# A nanobody against a chlamydial HIT-like protein

The surface covered by this nanobody lies mostly at the N-terminal end of its target, the HIT-like protein CPn_0488/CP_0266/CPj0488/CpB0508 from Chlamydiaceae. It comprises a short helix, the loop that follows, and parts of nearby loops. All structures and binding effects described here come from calculation, and none has been measured.

Target sequence: MTVFKQIIDGLIDCEKVFENENFIAIKDRFPQAPVHLLIIPKKPIPRFQDIPGDEMILMAEAGKIVQELAAEFGIADGYRVVINNGAEGGQAVFHLHIHLLGGRPLGAIA

Starting nanobody: EVQLAESGGGLVEPGGSLRLSCAASGRGLDELNYGWGRQAPGKQRELVATITSGGKPRYVDSVKGRFTISRDNAKNTVYLQMNSLKPEDTAVYYCNAFKIYGLIITYSSWGQGTQVTVSS

Backbone model:
Amino acid sequence: MTVFKQIIDGLIDCEKVFENENFIAIKDRFPQAPVHLLIIPKKPIPRFQDIPGDEMILMAEAGKIVQELAAEFGIADGYRVVINNGAEGGQAVFHLHIHLLGGRPLGAIA
Amino acid sequence: EVQLAESGGGLVEPGGSLRLSCAASGRGLDELNYGWGRQAPGKQRELVATITSGGKPRYVDSVKGRFTISRDNAKNTVYLQMNSLKPEDTAVYYCNAFKIYGLIITYSSWGQGTQVTVSS
């Protein structure tokens, strides 16, 4: 059971910035940039690699949410979208989530 | 290491009430968050209520208004008051102690569980 499942179920407080039927978006508790948001599908898919082919449409919806939040948070002119997949890719919570980072010049990719 | 011992389970009729207790022992007990999870046969364990170290309770929708979680730090005990019980509440109920740092559960411990059966 992950913290994201508990947040989605209403068992843990979070700073929620977006919610619809399929997604929640929250501020990261330890931001790595002035804007650091997490876009999280409510469906408990462990990794990006685990998205079933017939559910890949979720990523199109996530992309639209990224654009809307980037505009809302004033970073539409410069941001990075990151999906860490698996432990070697830096994934620490095995519930698919998308980082949206911005608000300063960002460093090297890796 | 935190140890958790649940009690108070039993057989009750629909509409009835039960109060579960969880005795905690170990170090740092007041700093922990606690929860009650349940597992029905053939189903995954699900948390249904949590309470923060500061005493703030939270509930899943299916138990809101019927269940109340509380903690007594002086007695190192966590409670779940269950009212208006339904057959679908039948499960083994487990006490959980946990900590979160950022977005990671850094500690989690579960008790052995106590059976709650709601049937006529």

Residues are numbered sequentially along each chain, without an antibody numbering scheme. At the outset, the binder's CDR3 lies against target T2, V3, F4, I12, F30 and A92. CDR2 meets target L11 and D13, while the framework covers M1, Q6 and L11. Each design is built from the incumbent, the best so far, and compared with it.

## CDR3 and the contact at L11

The first design combines Y101P and I104V in CDR3, where Y101 rests on target F30 and I104 on A92. The pair seems to diminish predicted affinity severely. No reliable complex emerges. Proline removes an aromatic ring and constrains the backbone, while valine shortens a contact, so either could be responsible.

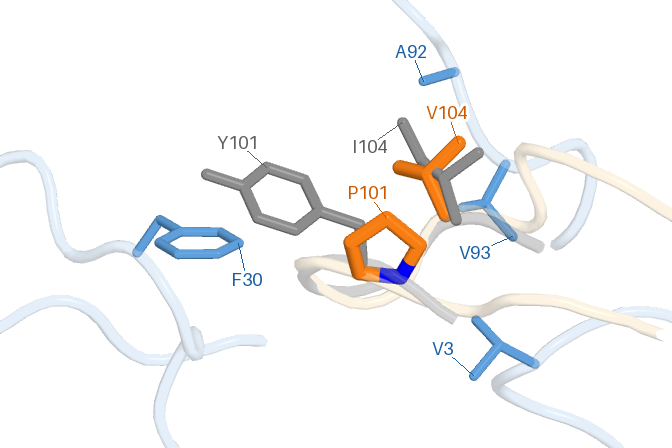
Y101P and I104V beside target V3, F30, A92 and V93, with old side chains in gray, new ones in orange and target residues in blue. Here and below, any dashes link polar atoms that lie close in one sampled model; the text goes by what most predictions agree on, which may be fewer bonds.

T50V alters a CDR2 threonine that lies against target L11 and hydrogen-bonds to its backbone. Predicted affinity after the change: essentially unchanged. Valine keeps the packing without the hydrogen bond, which suggests that a side chain of similar shape suffices. The starting design remains the incumbent.

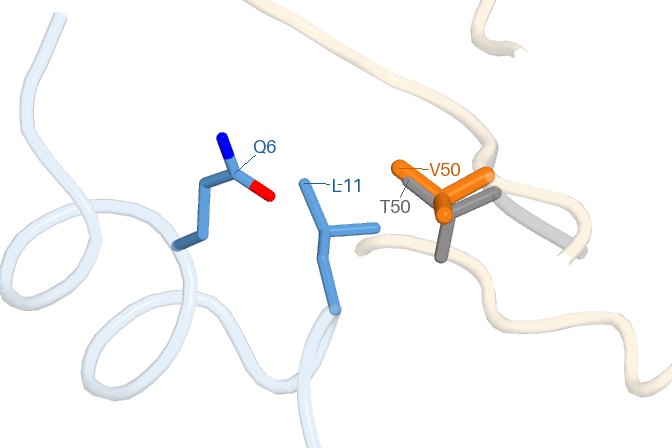
T50V with target Q6 and L11.

I104L moves the branch point of the side chain touching target A92. This binder is expected to bind about as avidly as the incumbent. Leucine also reaches A92, so the two isomers appear interchangeable, and I104 stays.

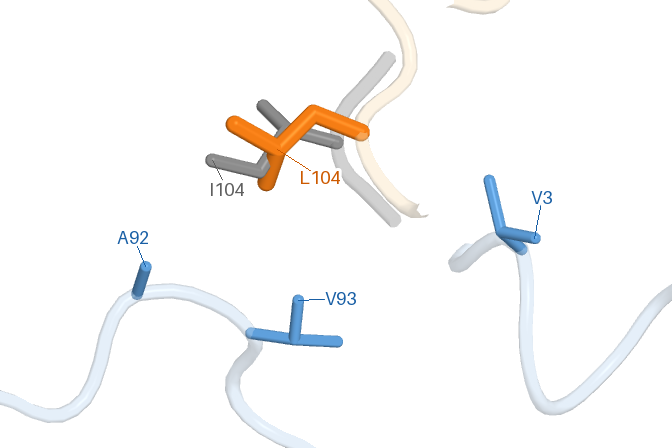
I104L with target V3, A92 and V93.

I104Y and I105W introduce aromatic rings where isoleucines meet target A92 and the T2–V3 segment, respectively. Together they seem to lower predicted affinity. Y104 leaves A92 and only grazes V3 and V93. W105 adds Q6 to its partners, and binder W110 reaches target M1. The extra bulk may shift the loop unfavorably, despite the added contacts.

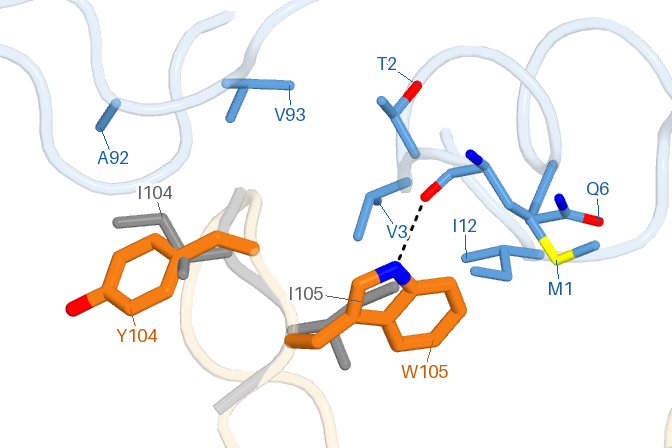
I104Y and I105W with target residues including T2, V3, Q6, A92 and V93.

## Around the charge of D13

K56R alters a lysine that forms a salt bridge with target D13, and is paired with I105L at the contact with T2 and V3. Modelled affinity after both changes: about the same. Arginine preserves the bridge, while L105 merely brushes M1, V3 and Q6. Close packing at 105 may be dispensable, though opposing effects could cancel. Neither change is kept.

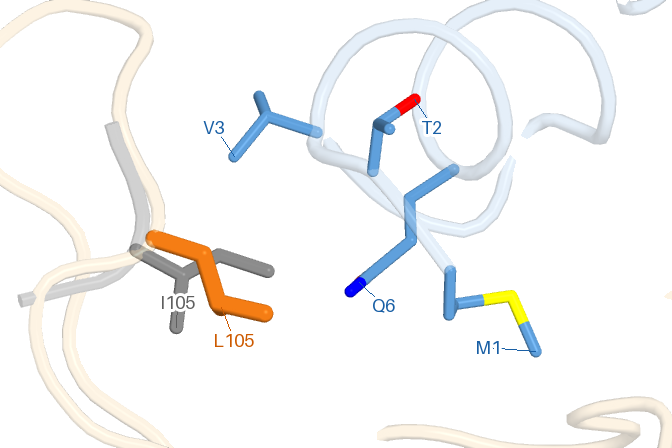
I105L with target M1, T2, V3 and Q6.

R58N replaces a CDR2 arginine that lies on target L11 and also forms a salt bridge with D13. The resulting binder is predicted to bind more avidly than the incumbent, and takes its place. N58 retains L11 but gives up the bridge, while binder R45 and W110 settle against target M1. With K56 still pairing with D13, a second long cation may be unnecessary, and a shorter residue may let the binder seat better.

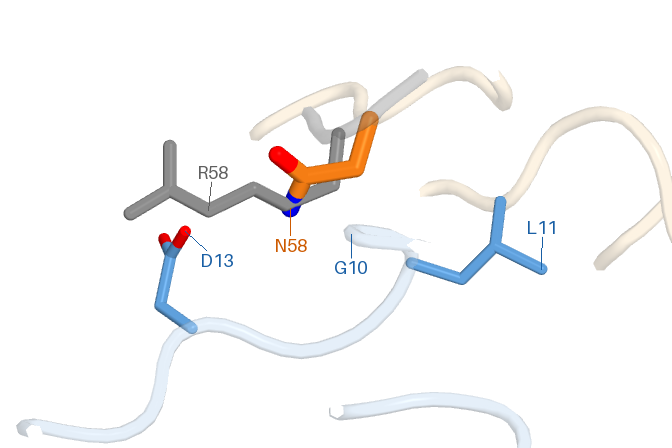
R58N with target G10, L11 and D13.

K56Y comes with I104F. In the incumbent, K56 lies against target D13 and pairs with its charge, while I104 only skims V3, A92 and V93. These changes seem to reduce predicted affinity sharply. The model finds no convincing arrangement of the partners. Loss of the remaining salt bridge is a plausible cause, but so is the ring at 104.

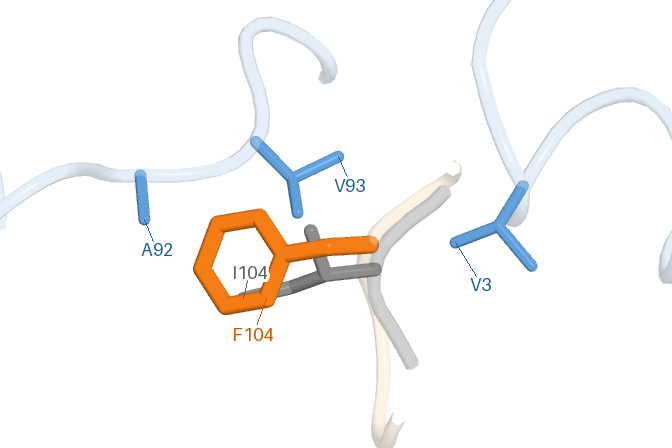
I104F with target V3, A92 and V93.

## CDR3 against V3, I12 and F30

I100F and Y101F alter the binder's contacts with target V3 and I12, and with F30, respectively. Computed affinity after the pair: greatly reduced. Both phenylalanines keep the old partners, and binder L103 gains V3, but R45 and W110 leave target M1. The binder may have shifted, although the local contacts do not explain so large a loss.

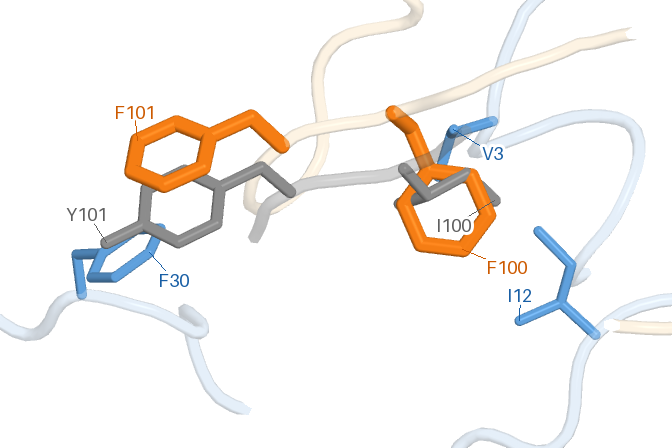
I100F and Y101F with target V3, I12 and F30.

I100Y alone replaces the isoleucine spanning target V3 and I12. This design is expected to bind far less avidly than the incumbent. Y100 holds I12 but misses V3, which binder L103 now touches, and R45 and W110 again leave M1. With these neighbors, the ring apparently cannot sit as isoleucine does.

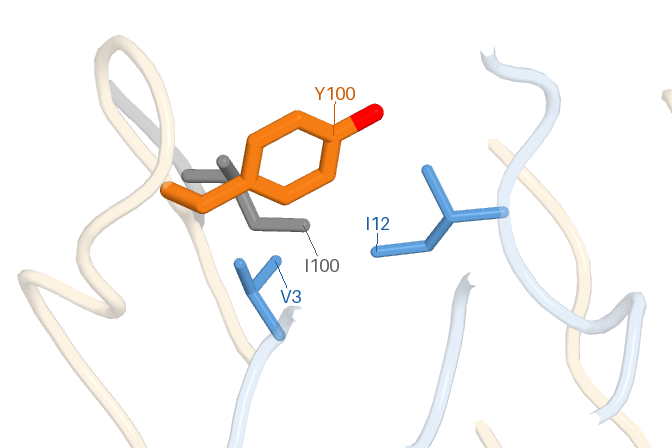
I100Y with target V3 and I12.

G102S adds a side chain to a glycine that passes lightly over target R29 and F30. The change seems to weaken predicted binding. S102 rests on F30, while binder R45 loses M1. The loop may need glycine's backbone freedom or its small size more than another contact.

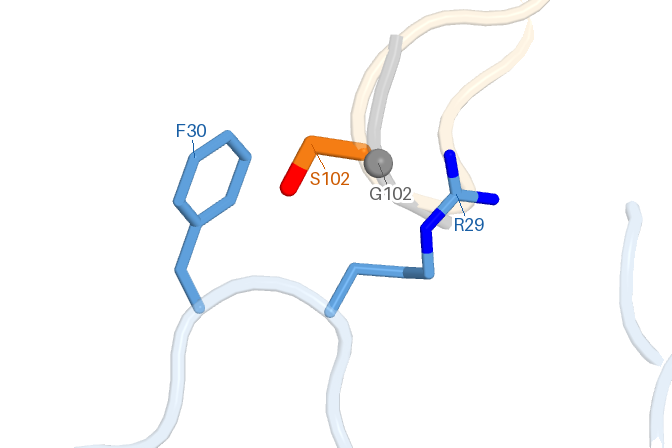
G102S with target R29 and F30.

## Packing on L11, F4 and V3

T50W puts the largest side chain in place of the threonine that touches target L11 and bonds to its backbone. Predicted affinity after T50W: much reduced. No credible bound pose is found. Since valine is tolerated here, crowding is a likelier cause than the missing hydrogen bond.

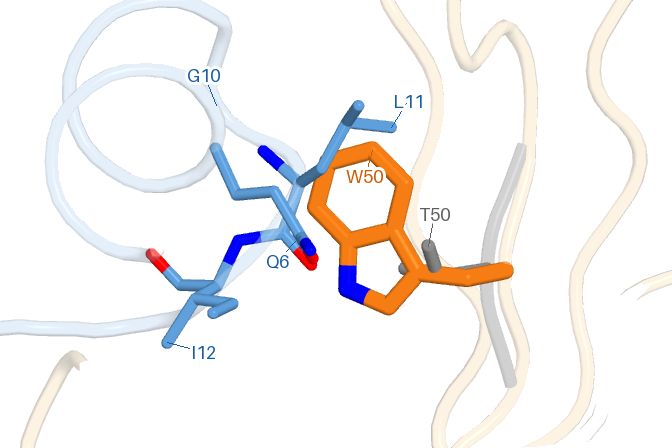
T50W laid onto the incumbent's pose, with target Q6, G10, L11 and I12.

L103T shortens a CDR3 leucine that sits against target F4, I26 and R29. The binder should, by prediction, bind much less avidly than the incumbent. T103 reaches only F4, and binder R45 loses M1. A small polar residue probably leaves this largely hydrophobic recess underfilled.

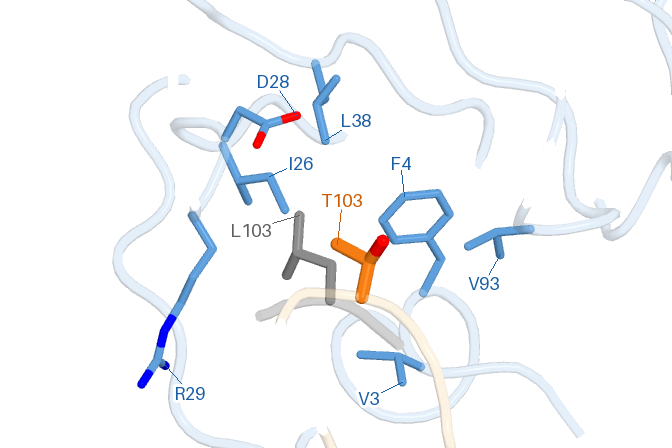
L103T with target residues including F4, I26, R29 and L38.

I100V trims a carbon from the side chain between target V3 and I12. It seems to diminish predicted affinity. V100 keeps V3 but loses I12, and binder R45 and W110 part from M1. Valine appears too short to span the site. The incumbent still carries only R58N.

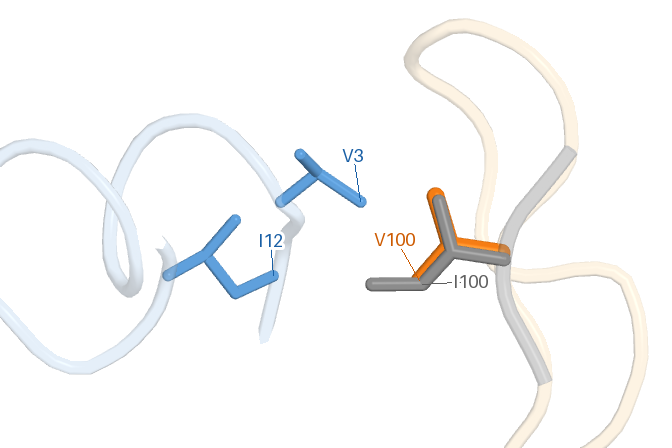
I100V with target V3 and I12.

## The F4 recess and its neighbors

T52S and L103Y come together. Binder T52 has no persistent target contact, while L103 meets target F4, I26 and R29. Modelled affinity after the pair: improved, and both changes enter the incumbent. Y103 keeps leucine's partners, adds I7, C14, D28 and L38, and hydrogen-bonds to the backbone of K27, although binder R45 leaves M1. S52 still makes no lasting contact. A ring that fills the recess and anchors its hydroxyl is the likely explanation, but no design separates the two changes.

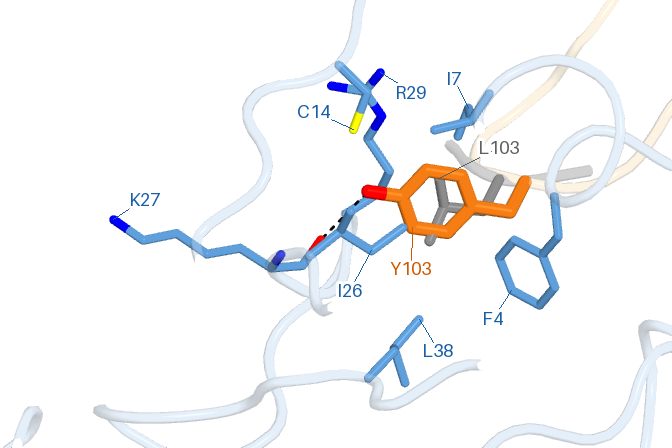
L103Y with target F4, I7, C14, I26, K27, R29 and L38.

G102Q places a long polar side chain where glycine grazes target R29 and F30. This binder is predicted to bind far less avidly than the incumbent. Q102 touches F30, as serine does, again without benefit. Both results suggest that the loop accommodates a side chain poorly here.

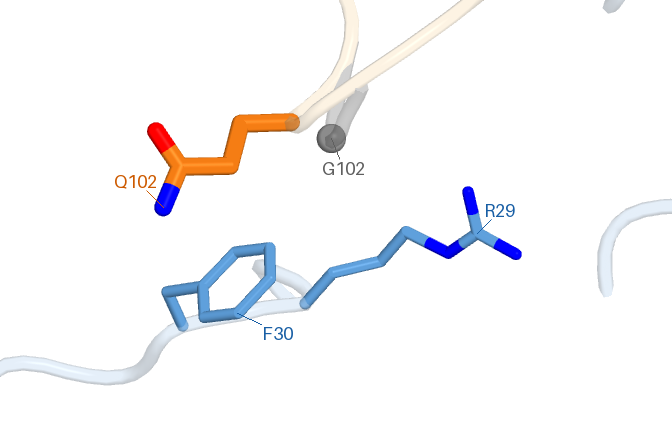
G102Q with target R29 and F30.

T50V and I100Y now appear together, replacing the threonine that packs and hydrogen-bonds at target L11 and the isoleucine on V3 and I12. The combination seems to enhance predicted affinity and becomes the incumbent. V50 keeps the L11 packing, Y100 reaches both V3 and I12, and binder I105 loses T2. In earlier backgrounds, T50V alone is neutral and I100Y alone is strongly unfavorable. Y103 may position the loop to accept the ring, or the two changes may cooperate, so neither can take sole credit.

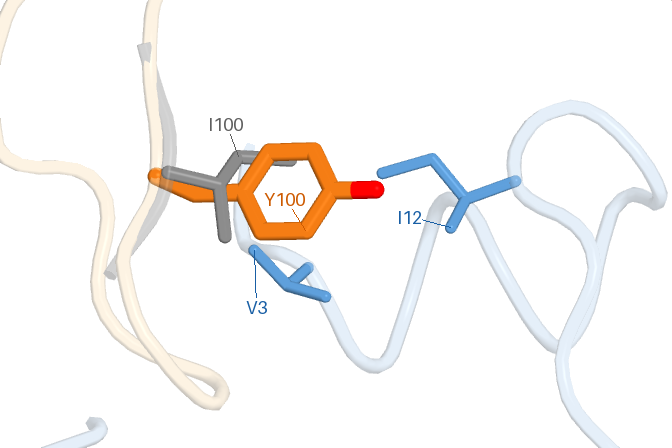
I100Y with target V3 and I12.

Y103K is paired with I104T. Binder Y103 lies among target V3, F4, I7, I26, D28, R29 and L38 and bonds to the K27 backbone, while I104 skims V3, A92 and V93. Computed affinity after these changes: greatly reduced. K103 touches F4 and V93 and forms a salt bridge with D28, T104 grazes V3 and V93, and binder K56 lies closer against D13. The new ion pair probably cannot repay the lost packing and hydrogen bond, though I104T may contribute. Neither change is kept.

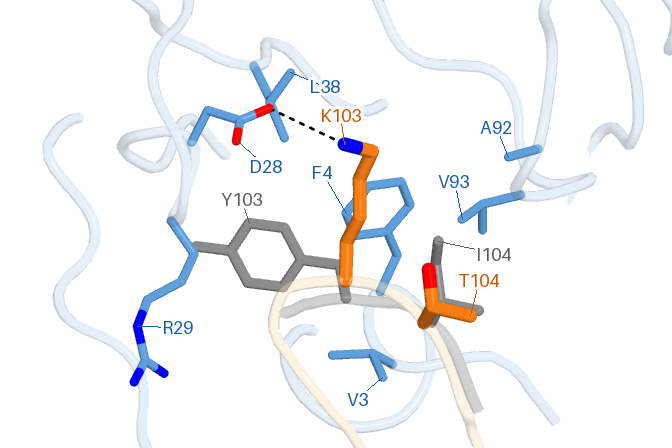
Y103K and I104T with target V3, F4, D28, R29, L38, A92 and V93.

## The interface as a whole

The best design carries T50V, T52S, R58N, I100Y and L103Y. It is predicted to bind far better than the starting nanobody, with a confidently modelled interface in which binder N58 also hydrogen-bonds to target D13 and F98 rests on Q6.

Final nanobody: EVQLAESGGGLVEPGGSLRLSCAASGRGLDELNYGWGRQAPGKQRELVAVISSGGKPNYVDSVKGRFTISRDNAKNTVYLQMNSLKPEDTAVYYCNAFKYYGYIITYSSWGQGTQVTVSS

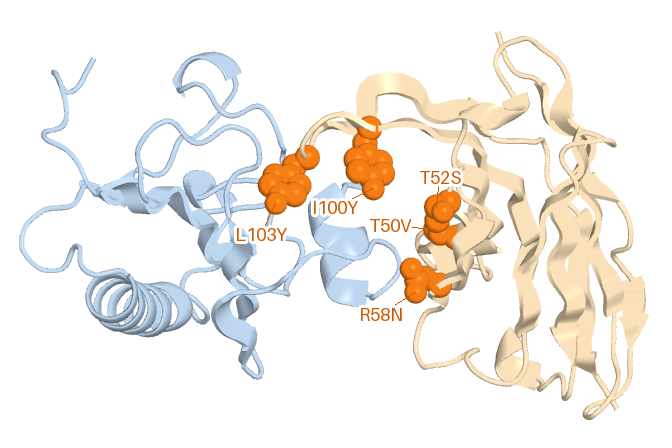
The final complex, with the target in pale blue, the binder in pale orange and side chains that differ from the start as orange spheres.

The predictions favor a binder that fills the recess formed by target F4, I7, I26 and L38, best with a tyrosine at 103 bonding to the K27 backbone. Position 100 should span target V3 and I12, which isoleucine does, and tyrosine does in the company of V50 and Y103. The favored designs keep Y101 on target F30 and glycine at 102. Target L11 suits a compact threonine or valine at 50, and D13 a positive charge at 56 with a neutral asparagine at 58.

The models disfavor bulk at 50, side chains at 102, valine at 100, and threonine or lysine in the recess. Aromatics at 104 and 105 appear only in unfavorable pairs, so aliphatic residues are the safer choice there. Throughout, predicted binding follows the fit of side chains more closely than the addition of salt bridges.